The target surface covered by this antibody Fv is mostly helical, with short loops and stretches of strand alongside, and it mixes charged side chains with hydrophobic ones. It belongs to a DUF4258 domain-containing protein from the Brucella/Ochrobactrum group.

Target sequence: MNLTAHASARMQQRAFPRHVVEAIMQYGAGQIVRGAESIMLDRRALRMAAEVDNRLAIELERYRGAYVIVGDSGQIVAVARRKRRLKH

Starting Fv: VH: QVHLQQSGAELLRPGTSVKMSCKASGYTRRLLVLGWTKQRPGHGLEWIGDIGPYYRQINYNEKFKGKATLTADKSSSTAYMQFSSLTSEDSAIYYCARAVFLLSLGINYLYWGQGTSVTVSS VL: DIILTQDELSNPVTSGESVSISCRSSKSLVDSEGNTSLNWFLQRPGQSPQLLIYLASNRLSGVSDRFSGSGSGTDFTLEISRVKAEDVGVYYCQQRLDGTLTFGGGTKLEIK

This is the structural model for those sequences.
């Protein structure tokens, strides 16, 4: 896994184990916004993980909504949790 | 669900080259790590190498360095393996396999293509 | 290179019986984090390999609980209880300590 120094520090600070980051990359739904890919561990991703390894899926539940930003060179540049949607 | 579609069978002459492909499709078609394995008739499995385009890593079995060249195209979710200087010993089925990361960071080849048959005849 | 040795089964197995398949490594497969880097694959006739067990004992979802992996260090066993016709094929152990990947020679399972 190719991490920037910033992403590595955020992984530790946010308590994201490496296997959680790898699971986001493996199962997460991605979209490209302004040249970067945002990959999120959503409910569909958790169901996909459970079909392969139920024990992993159980651990991943507490990380639902976590996401990874992949830069245009293929590096992981950020790892974070989603914030609640703003209400109107 | 991931599907790996490998290119069709090849019949080739000694001394030539071949380039075979492995295209991922399905929900998780993102190429994380894609490995290649050789199986000659009546023989076991032999690892050639793997490529991780997101990780900018290519690993080769030492036996195949200079023989095999691994490349990948993230935009088409396709990996390629080129074999050079073909001999009859290269006649085999070649499998691609996509890794998943499970409870550990280890590479675990979960999804496999159906193989590409290569026959090298004089 | 790490050499994985698998014994042959002496005879075809009777359907419904249990069978043990061994794998021995020339070097300990415990990595620097304490994980045992040993996988088991099944290749049914005419099919691609299928991953059954990773890290010596962890069964993938969808793999029957009749399959059980055990062992540590250099000696590993795959147990198959109540053997069925669908279990016929060649079983390979596989290691990837330090980035180099090798397979065992395979153990053929046949049912009489």
């Amino acid at each position: 896994m190719n991490l920037t120094a910033h992403a590595s520090a955020r992984m530790q600070q946010r308590a994201f184990p490496r296997h959680v980051v790898e699971a986001i990359m493996q199962y997460g739904a991605g979209q490209i916004v302004r040249g970067a890919e945002s990959i999120m561990l959503d409910r569909r991703a958790l169901r996909m993980a459970a079909e392969v390894d139920n024990r992993l899926a159980i651990e991943l539940e507490r990380y639902r909504g976590a996401y990874v930003i992949v830069g245009d060179s293929g590096q992981i540049v950020a790892v974070a949790r989603r914030k609640r949607r703003l209400k109107h | 669900q991931v599907h790996l579609q490998q290119s069709g069978a090849e019949l080739l002459r000694p001394g030539t080259s071949v380039k075979m492909s492995c295209k991922a499709s399905g929900y998780t078609r993102r190429l994380l790590v894609l490995g290649w394995t050789k199986q000659r008739p009546g023989h076991g499995l032999e690892w050639i190498g793997d490529i991780g385009p997101y990780y900018r890593q290519i690993n080769y079995n030492e036996k195949f360095k200079g023989k095999a060249t691994l490349t990948a195209d993230k935009s088409s979710s396709t990996a390629y393996m080129q074999f050079s200087s073909l001999t009859s010993e290269d006649s085999a089925i070649y499998y691609c396999a996509r890794a998943v990361f499970l409870l550990s960071l280890g590479i675990n080849y979960l999804y496999w293509g159906q193989g590409t048959s290569v026959t090298v005849s004089s | 290179d790490i050499i994985l040795t698998q014994d042959e089964l002496s005879n075809p197995v009777t359907s419904g019986e249990s069978v043990s398949i061994s794998c021995r490594s020339s070097k300990s497969l415990v990595d620097s984090e304490g994980n045992t880097s040993l996988n088991w694959f099944l290749q049914r006739p005419g099919q691609s390999p299928q991953l059954l067990i990773y890290l010596a004992s962890n069964r993938l979802s969808g793999v029957s609980d009749r399959f059980s992996g055990s062992g540590s260090g250099t000696d590993f066993t795959l147990e198959i209880s109540r053997v069925k016709a669908e279990d016929v094929g060649v079983y390979y152990c596989q290691q990837r300590l330090d980035g180099t990947l090798t397979f065992g020679g395979g153990t053929k399972l046949e049912i009489k």

All structures and changes in binding described here come from computation, with nothing measured. Heavy- and light-chain residues carry the prefixes H: and L: and are numbered sequentially along each chain; unprefixed residues are the target's. Each mutant is built on the template, the best design so far, and compared with it.

What does H:Arg30→Ser/H:Leu103→Ile/L:Tyr54→Phe do? In CDR-H1, H:Arg30 forms a salt bridge with Glu37, hydrogen-bonds to the Met25 and Gly28 backbone and lies against Ile39. In CDR-H3, H:Leu103 touches Leu56, while framework residue L:Tyr54 hydrogen-bonds to Asp53.

Result: Predicted binding is weaker, and the template stays. The mutant cannot be placed reliably, so its contacts are unknown. Serine lacks arginine's reach and charge, and phenylalanine lacks tyrosine's hydroxyl; either loss could contribute.

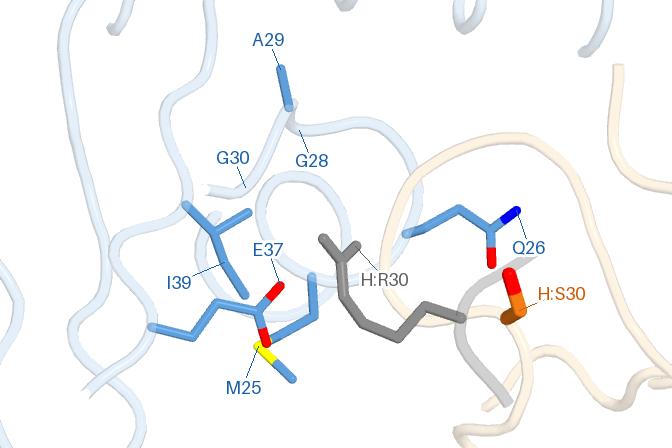
H:Arg30→Ser, laid onto the template's pose near Met25, Gly28 and Glu37, with the old side chain gray, the new one orange and target residues blue. Here and below, any dashes link polar atoms that lie close in one sampled model; the text follows the consensus of the predictions, so the two can differ.

How does H:Phe101→Pro/L:Arg59→Tyr fare? H:Phe101, in CDR-H3, rests on Glu22, and L:Arg59, in CDR-L2, only grazes Arg55.

Result: The modelled interface improves, and this mutant becomes the template. H:Pro101 nestles against Glu22, Ala23 and Gln26, its backbone hydrogen-bonding to Tyr27, and H:Thr28 gains a bond to Gln26. L:Tyr59 makes no lasting contact. Proline's compact, rigid ring probably seats the loop closer to the helix, though removing a positive charge near Arg55 may also help.

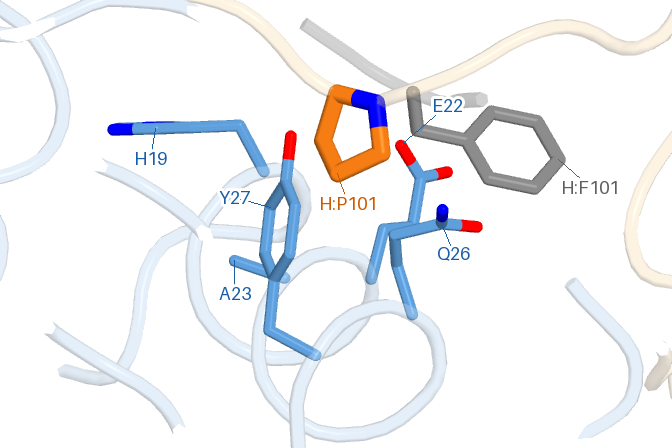
H:Phe101→Pro beside Glu22, Ala23, Gln26 and Tyr27.

What follows from H:Arg98→Lys/H:Leu103→Tyr, both in CDR-H3? H:Arg98 hydrogen-bonds to Gln26, and H:Leu103 now lies against Arg55, Leu56 and Glu59.

Result: The pair is predicted to improve binding and is carried forward. H:Lys98 preserves the Gln26 bond. H:Tyr103 keeps leucine's neighbours and adds a backbone hydrogen bond to Asp53, although L:Ser61 loses a bond to Val52. A side chain with a polar tip may suit this charge-rimmed patch better.

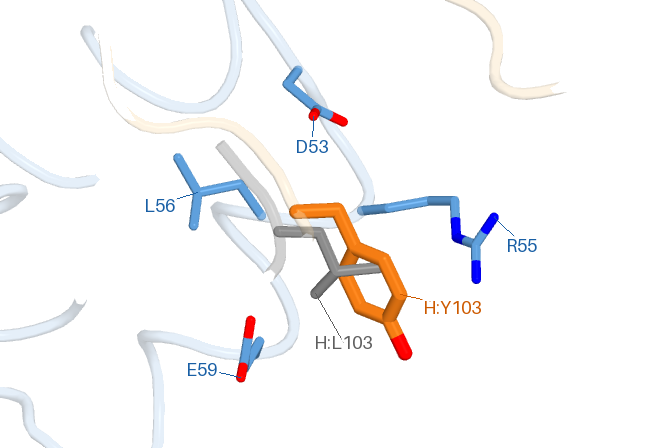
H:Leu103→Tyr among Asp53, Arg55, Leu56 and Glu59.

Does H:Tyr27→Arg/L:Asn58→Ser change binding? H:Tyr27, in CDR-H1, hydrogen-bonds to the backbone of the target's Tyr27 and Ala29 and leans on Ala29, Arg44 and Met48. L:Asn58, in CDR-L2, hydrogen-bonds to Arg55.

Result: Predicted binding is about the same, so the template is kept. H:Arg27 still touches Arg44 and Met48, but loses the backbone bonds and brings like charges together. L:Ser58 scarcely reaches Arg55. Gains elsewhere, including hydrogen bonds from H:Arg56 to Ser73 and L:Ser61 to Val52, may compensate.

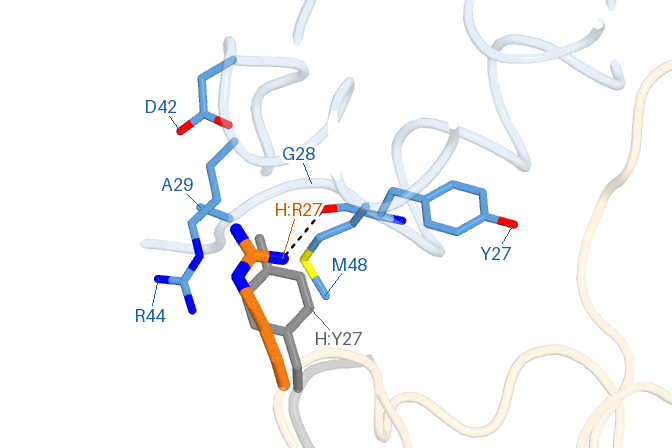
H:Tyr27→Arg near Tyr27, Ala29, Arg44 and Met48.

What is the effect of H:Leu32→Met/L:Ser61→Tyr? H:Leu32, in CDR-H1, sits on Met25 and Gln26. L:Ser61, in CDR-L2, hydrogen-bonds to the backbone of Ala50, Val52 and Asn54 and touches Glu51.

Result: This mutant is expected to be a weaker binder and is set aside. H:Met32 retains only Met25, and L:Tyr61 only Glu51. A small serine can tuck against the backbone where the helix ends, whereas an aromatic ring is probably too bulky.

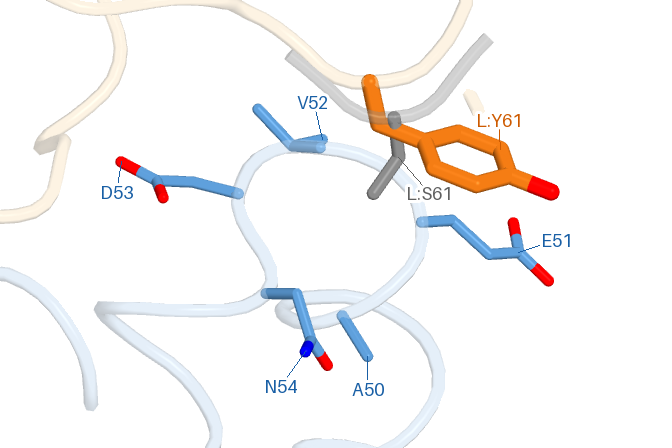
L:Ser61→Tyr alongside Ala50, Glu51, Val52 and Asn54.

How does H:Tyr27→Trp/H:Lys98→His/H:Ala99→Leu compare? H:Tyr27 bonds to the Tyr27 and Ala29 backbone and meets Arg44 and Met48. H:Lys98 hydrogen-bonds to Gln26, which H:Ala99 just brushes.

Result: The modelled interface deteriorates, leaving the template in place. The binder shifts, and H:Trp27 lies on Gln26, Tyr27 and Met48 without the backbone bonds. H:His98 keeps its Gln26 bond and H:Leu99 adds little, while H:Thr28 and H:Val100 lose Gln26. The added bulk may unseat the loops around that residue.

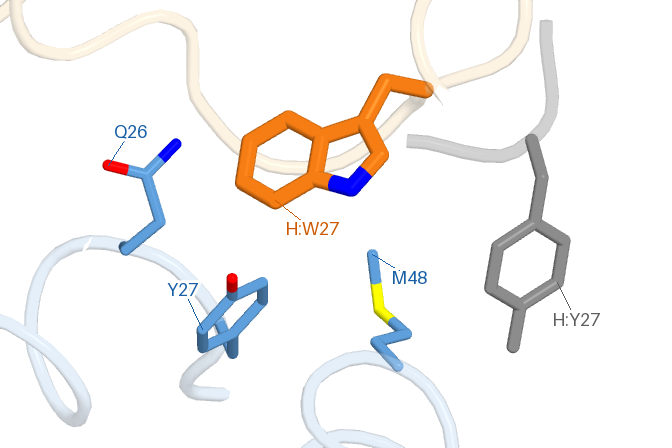
H:Tyr27→Trp near Gln26, Tyr27 and Met48, with the old binder laid onto the new pose.

What happens with H:Arg30→Ile/H:Tyr103→Leu? H:Arg30 links Glu37 and Ile39 with the Met25 and Gly28 backbone. H:Tyr103 covers Arg55, Leu56 and Glu59 and bonds through its backbone to Asp53.

Result: Predicted binding is much weaker, and neither substitution is kept. H:Ile30 merely touches Met25, and H:Leu103 loses Asp53 and Glu59. Hydrocarbon side chains can form neither salt bridges nor hydrogen bonds, so reduced polar pairing is a likely cause.

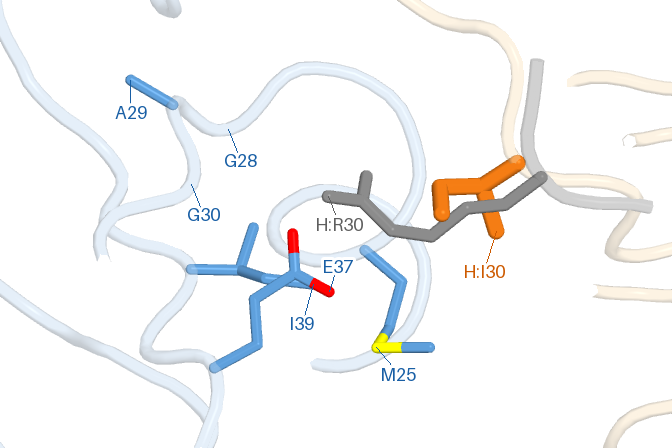
H:Arg30→Ile near Met25, Gly28, Glu37 and Ile39.

Where does H:Tyr27→Glu/H:Pro101→Tyr lead? H:Tyr27 spans Ala29, Arg44 and Met48 and bonds to the target backbone. H:Pro101 fits against Glu22, Ala23 and Gln26, with a backbone bond to Tyr27.

Result: These substitutions are predicted to impair binding severely, so the template stands. H:Glu27 trades tyrosine's contacts for a salt bridge with Arg44. H:Tyr101 lies on His19 and Glu22, and both H:Thr28 and H:Lys98 let go of Gln26. The new charge pair apparently cannot repay the loosened grip on the helix.

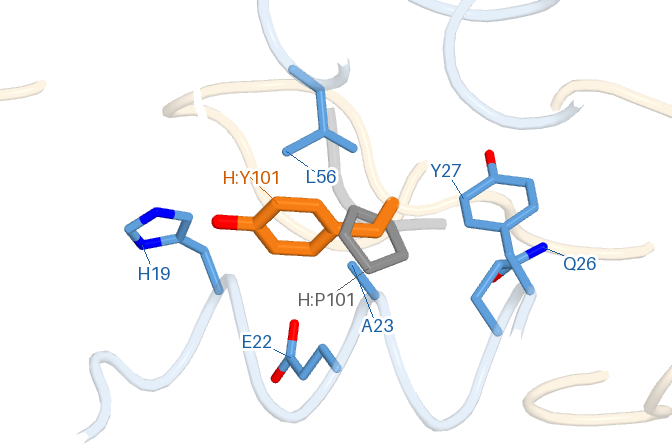
H:Pro101→Tyr beside His19, Glu22, Ala23 and Gln26.

What comes of H:Val33→Ile/H:Leu105→Met? H:Val33, in CDR-H1, has no consistent target contact, and H:Leu105, in CDR-H3, rests on His19.

Result: Predicted binding is stronger, making this the new template. H:Ile33 stays off the target and H:Met105 still rests on His19, so their own contacts do not explain the gain. Elsewhere, the H:Ser104 backbone bonds to Glu59 and L:Ser61 regains a bond to Val52, perhaps through subtle loop adjustments.

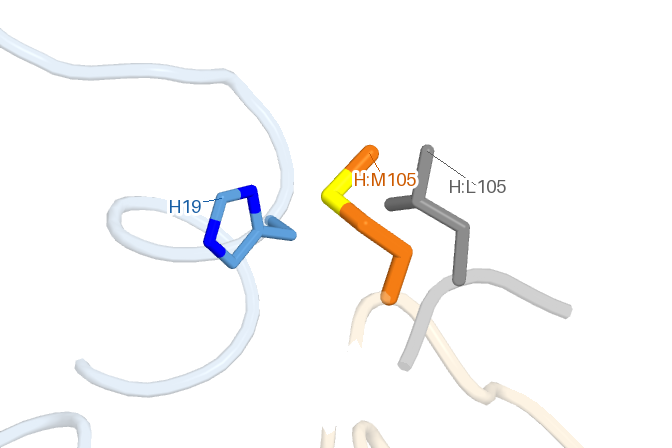
H:Leu105→Met next to His19.

How does the CDR-H3 mutant H:Pro101→Ile/H:Leu110→Gln/H:Tyr111→Gly behave? H:Pro101 contacts Glu22, Ala23, Gln26 and Tyr27. H:Leu110 lies on Val52, and H:Tyr111 skims Gln26 and Val52.

Result: A weaker binder is expected, and the template is retained. The pose moves, leaving H:Ile101 with only Glu22 and Gln26. H:Gln110 gives up Val52, H:Gly111 makes no stable contact, and H:Gln1 leaves Met48. Lost hydrophobic contact and a floppier loop are both plausible causes.

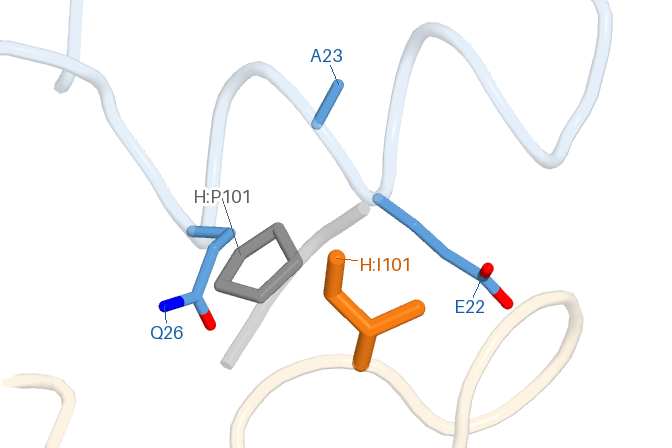
H:Pro101→Ile near Glu22, Ala23 and Gln26, with the old binder laid onto the new pose.

What does H:Tyr103→Leu/L:Asn58→Phe/L:Ser61→Asp do? H:Tyr103 engages Asp53, Arg55, Leu56 and Glu59. L:Asn58 hydrogen-bonds to Arg55, and L:Ser61 to the Ala50 and Val52 backbone.

Result: The modelled interface deteriorates sharply, and the mutant is dropped. H:Leu103 keeps only Arg55 and Leu56, L:Phe58 finds no lasting partner, and L:Asp61 puts a negative charge near Asp53. Repulsion probably compounds the loss of hydrogen bonds.

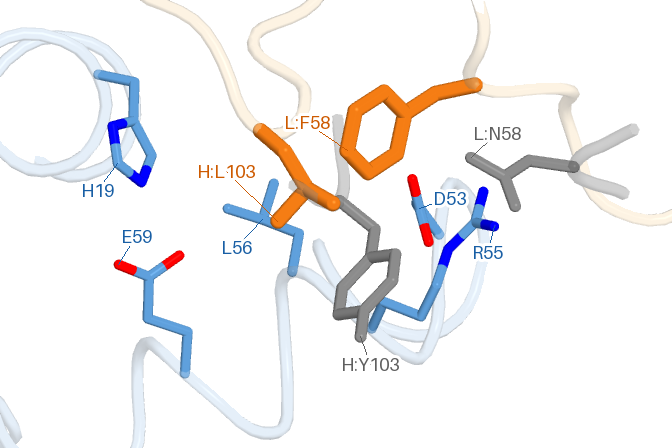
H:Tyr103→Leu and L:Asn58→Phe around Asp53, Arg55, Leu56 and Glu59.

How is binding affected by H:Leu32→Met/H:Pro101→Ile/L:Tyr54→Phe? H:Leu32 touches Met25 and Gln26, H:Pro101 lies along the helix from Glu22 to Tyr27, and L:Tyr54 hydrogen-bonds to Asp53.

Result: The combination is predicted to impair binding, so the template remains. H:Met32 keeps its neighbours and H:Ile101 most of proline's, including the backbone bond to Tyr27, but L:Phe54 cannot bond to Asp53. H:Thr28 loses Gln26 and H:Ser104 loses Glu59, suggesting that proline matters partly by shaping the loops.

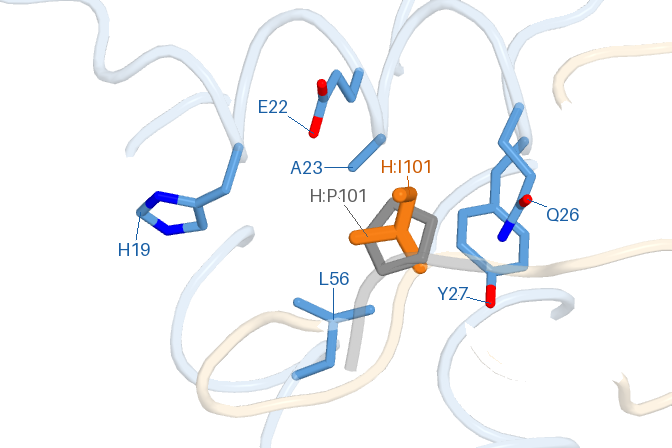
H:Pro101→Ile against Glu22, Ala23, Gln26 and Tyr27.

What follows from H:Arg56→Lys/H:Tyr103→Ser/L:Tyr54→Asn? H:Arg56, in CDR-H2, has no persistent contact. H:Tyr103 covers Arg55, Leu56 and Glu59, and both its backbone and L:Tyr54 bond to Asp53.

Result: This mutant is expected to be a stronger binder and takes over as template. H:Ser103 keeps Arg55, Leu56 and the backbone bond, and adds its own hydroxyl bond to Asp53. H:Lys56 and L:Asn54 stay clear of the target, while H:Thr28 gains a bond to the Gln26 backbone. Serine seems to inherit L:Tyr54's role at Asp53, though its effect is not isolated.

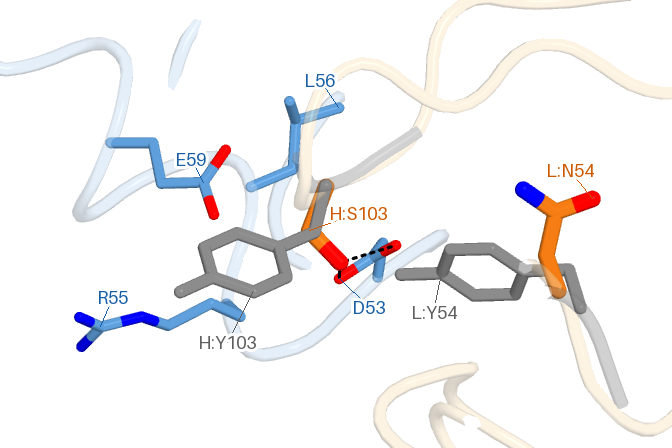
H:Tyr103→Ser and L:Tyr54→Asn around Asp53, Arg55, Leu56 and Glu59.

How does H:Thr28→Val/H:Arg30→Gln/H:Val100→Gly fare? H:Thr28 hydrogen-bonds to both the side chain and backbone of Gln26, which H:Val100 also touches. H:Arg30 pairs with Glu37 and bonds to the Met25, Gly28 and Ala29 backbone.

Result: Predicted binding is far weaker, and the template is unchanged. No dependable pose emerges. Valine lacks threonine's hydroxyl, glutamine has no charge and glycine no side chain, so the hold on both Gln26 and Glu37 probably suffers.

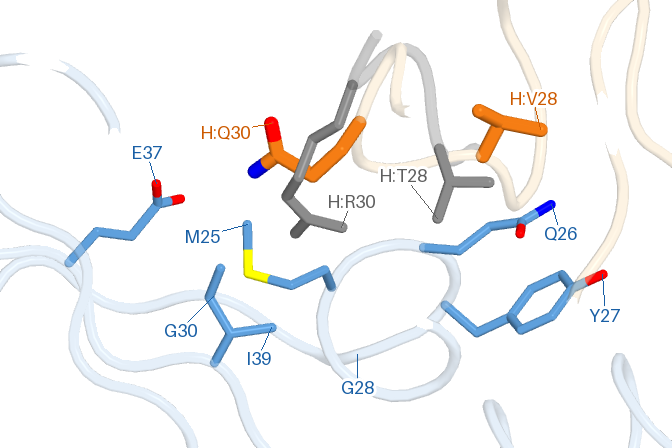
H:Arg30→Gln and H:Thr28→Val near Met25, Gln26, Gly28 and Glu37.

What happens with H:Leu32→Tyr/H:Pro101→Leu? H:Leu32 sits on Met25 and Gln26. H:Pro101 meets Glu22, Ala23 and Gln26 and bonds through its backbone to Tyr27.

Result: The modelled interface deteriorates greatly, and both substitutions are discarded. H:Tyr32 bonds to Glu22 but leaves Met25. H:Leu101 reaches His19 and Leu56, its backbone bond switching to Gln26. The binder shifts and H:Tyr27 loses Ala29, so these larger side chains may buy their new contacts by displacing others.

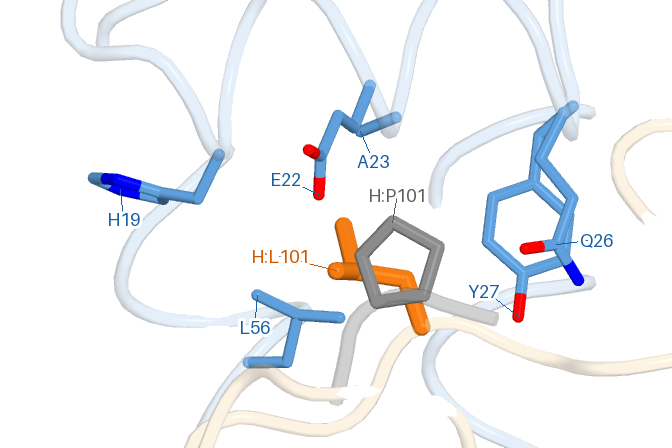
H:Pro101→Leu among His19, Glu22, Ala23, Gln26 and Leu56.

What is the effect of H:Ser103→Leu/H:Met105→Ser? H:Ser103 bonds to Asp53 through hydroxyl and backbone and touches Arg55 and Leu56. H:Met105 lies on His19.

Result: The pair is predicted to impair binding strongly, and the template holds. H:Leu103 keeps the backbone bond and Arg55 but loses the side-chain bond and Leu56. H:Ser105 still meets His19, while H:Tyr27 loses Ala29. The missing hydroxyl at H:103 is a likely factor, and the smaller residue against His19 may be another.

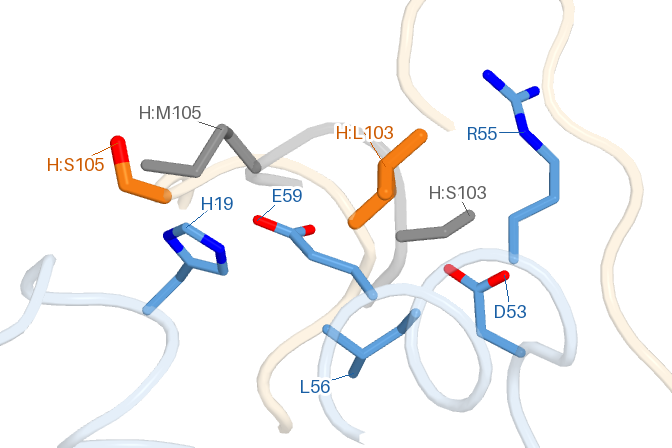
H:Ser103→Leu and H:Met105→Ser near His19, Asp53, Arg55 and Leu56.

How does H:Arg30→Ile/H:Ser103→Leu compare? H:Arg30 ties Glu37 and Ile39 to the backbone around Gly28, and H:Ser103 bonds to Asp53 beside Arg55 and Leu56.

Result: A much weaker binder is expected, so the template is kept. The mutant has no trustworthy pose. Both substitutions put hydrocarbon where a polar group meets a carboxylate, probably leaving Glu37 and Asp53 poorly partnered.

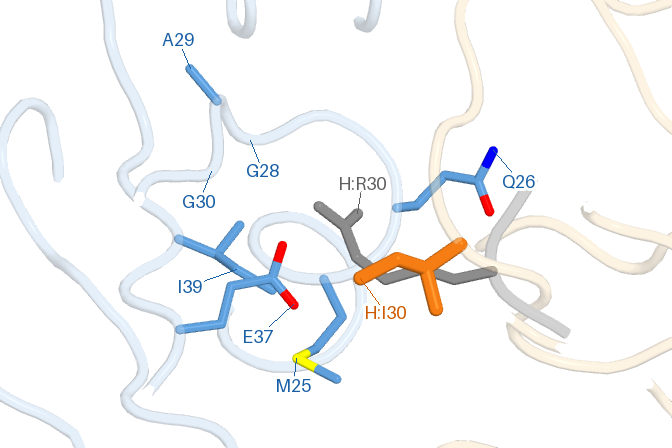
H:Arg30→Ile near Met25, Gly28, Ala29, Glu37 and Ile39.

The best design overall is the template that emerged from H:Arg56→Lys/H:Tyr103→Ser/L:Tyr54→Asn. Relative to the start, it carries H:Val33→Ile/H:Arg56→Lys/H:Arg98→Lys/H:Phe101→Pro/H:Leu103→Ser/H:Leu105→Met/L:Tyr54→Asn/L:Arg59→Tyr. Its predicted binding is far stronger, and its interface is modelled with confidence.

Final Fv: VH: QVHLQQSGAELLRPGTSVKMSCKASGYTRRLLILGWTKQRPGHGLEWIGDIGPYYKQINYNEKFKGKATLTADKSSSTAYMQFSSLTSEDSAIYYCAKAVPLSSMGINYLYWGQGTSVTVSS VL: DIILTQDELSNPVTSGESVSISCRSSKSLVDSEGNTSLNWFLQRPGQSPQLLINLASNYLSGVSDRFSGSGSGTDFTLEISRVKAEDVGVYYCQQRLDGTLTFGGGTKLEIK

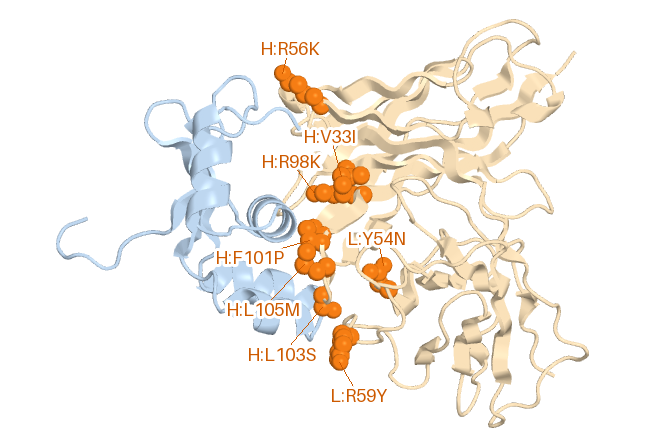
The whole final complex, with the target pale blue, the binder pale orange and side chains that differ from the start as orange spheres.

What does this target want from a binder? Because substitutions always came in groups, each preference is an inference. The predictions favor a close hold on the helix around Gln26: compact, rigid proline at H:101, hydrogen-bonding side chains at H:28 and H:98, and modest hydrophobic ones at H:32 and H:100. They favor arginine at H:30, long and charged enough to join Glu37 to the nearby backbone. Tyrosine suits H:27 against Arg44 and Met48, although a mutant carrying arginine there breaks even.

Around Asp53, the predictions favor a hydroxyl-bearing residue at H:103, with serine in the best design, and a small, neutral serine at L:61. Leucine at H:110 covers Val52, and methionine at H:105 covers His19. They disfavor replacing H:Arg30 with a neutral residue, leucine or isoleucine at H:103, larger side chains at H:101, and bulk or negative charge at L:61. A new salt bridge or hydrogen bond is not predicted to pay when it comes with a looser fit along the Gln26 helix.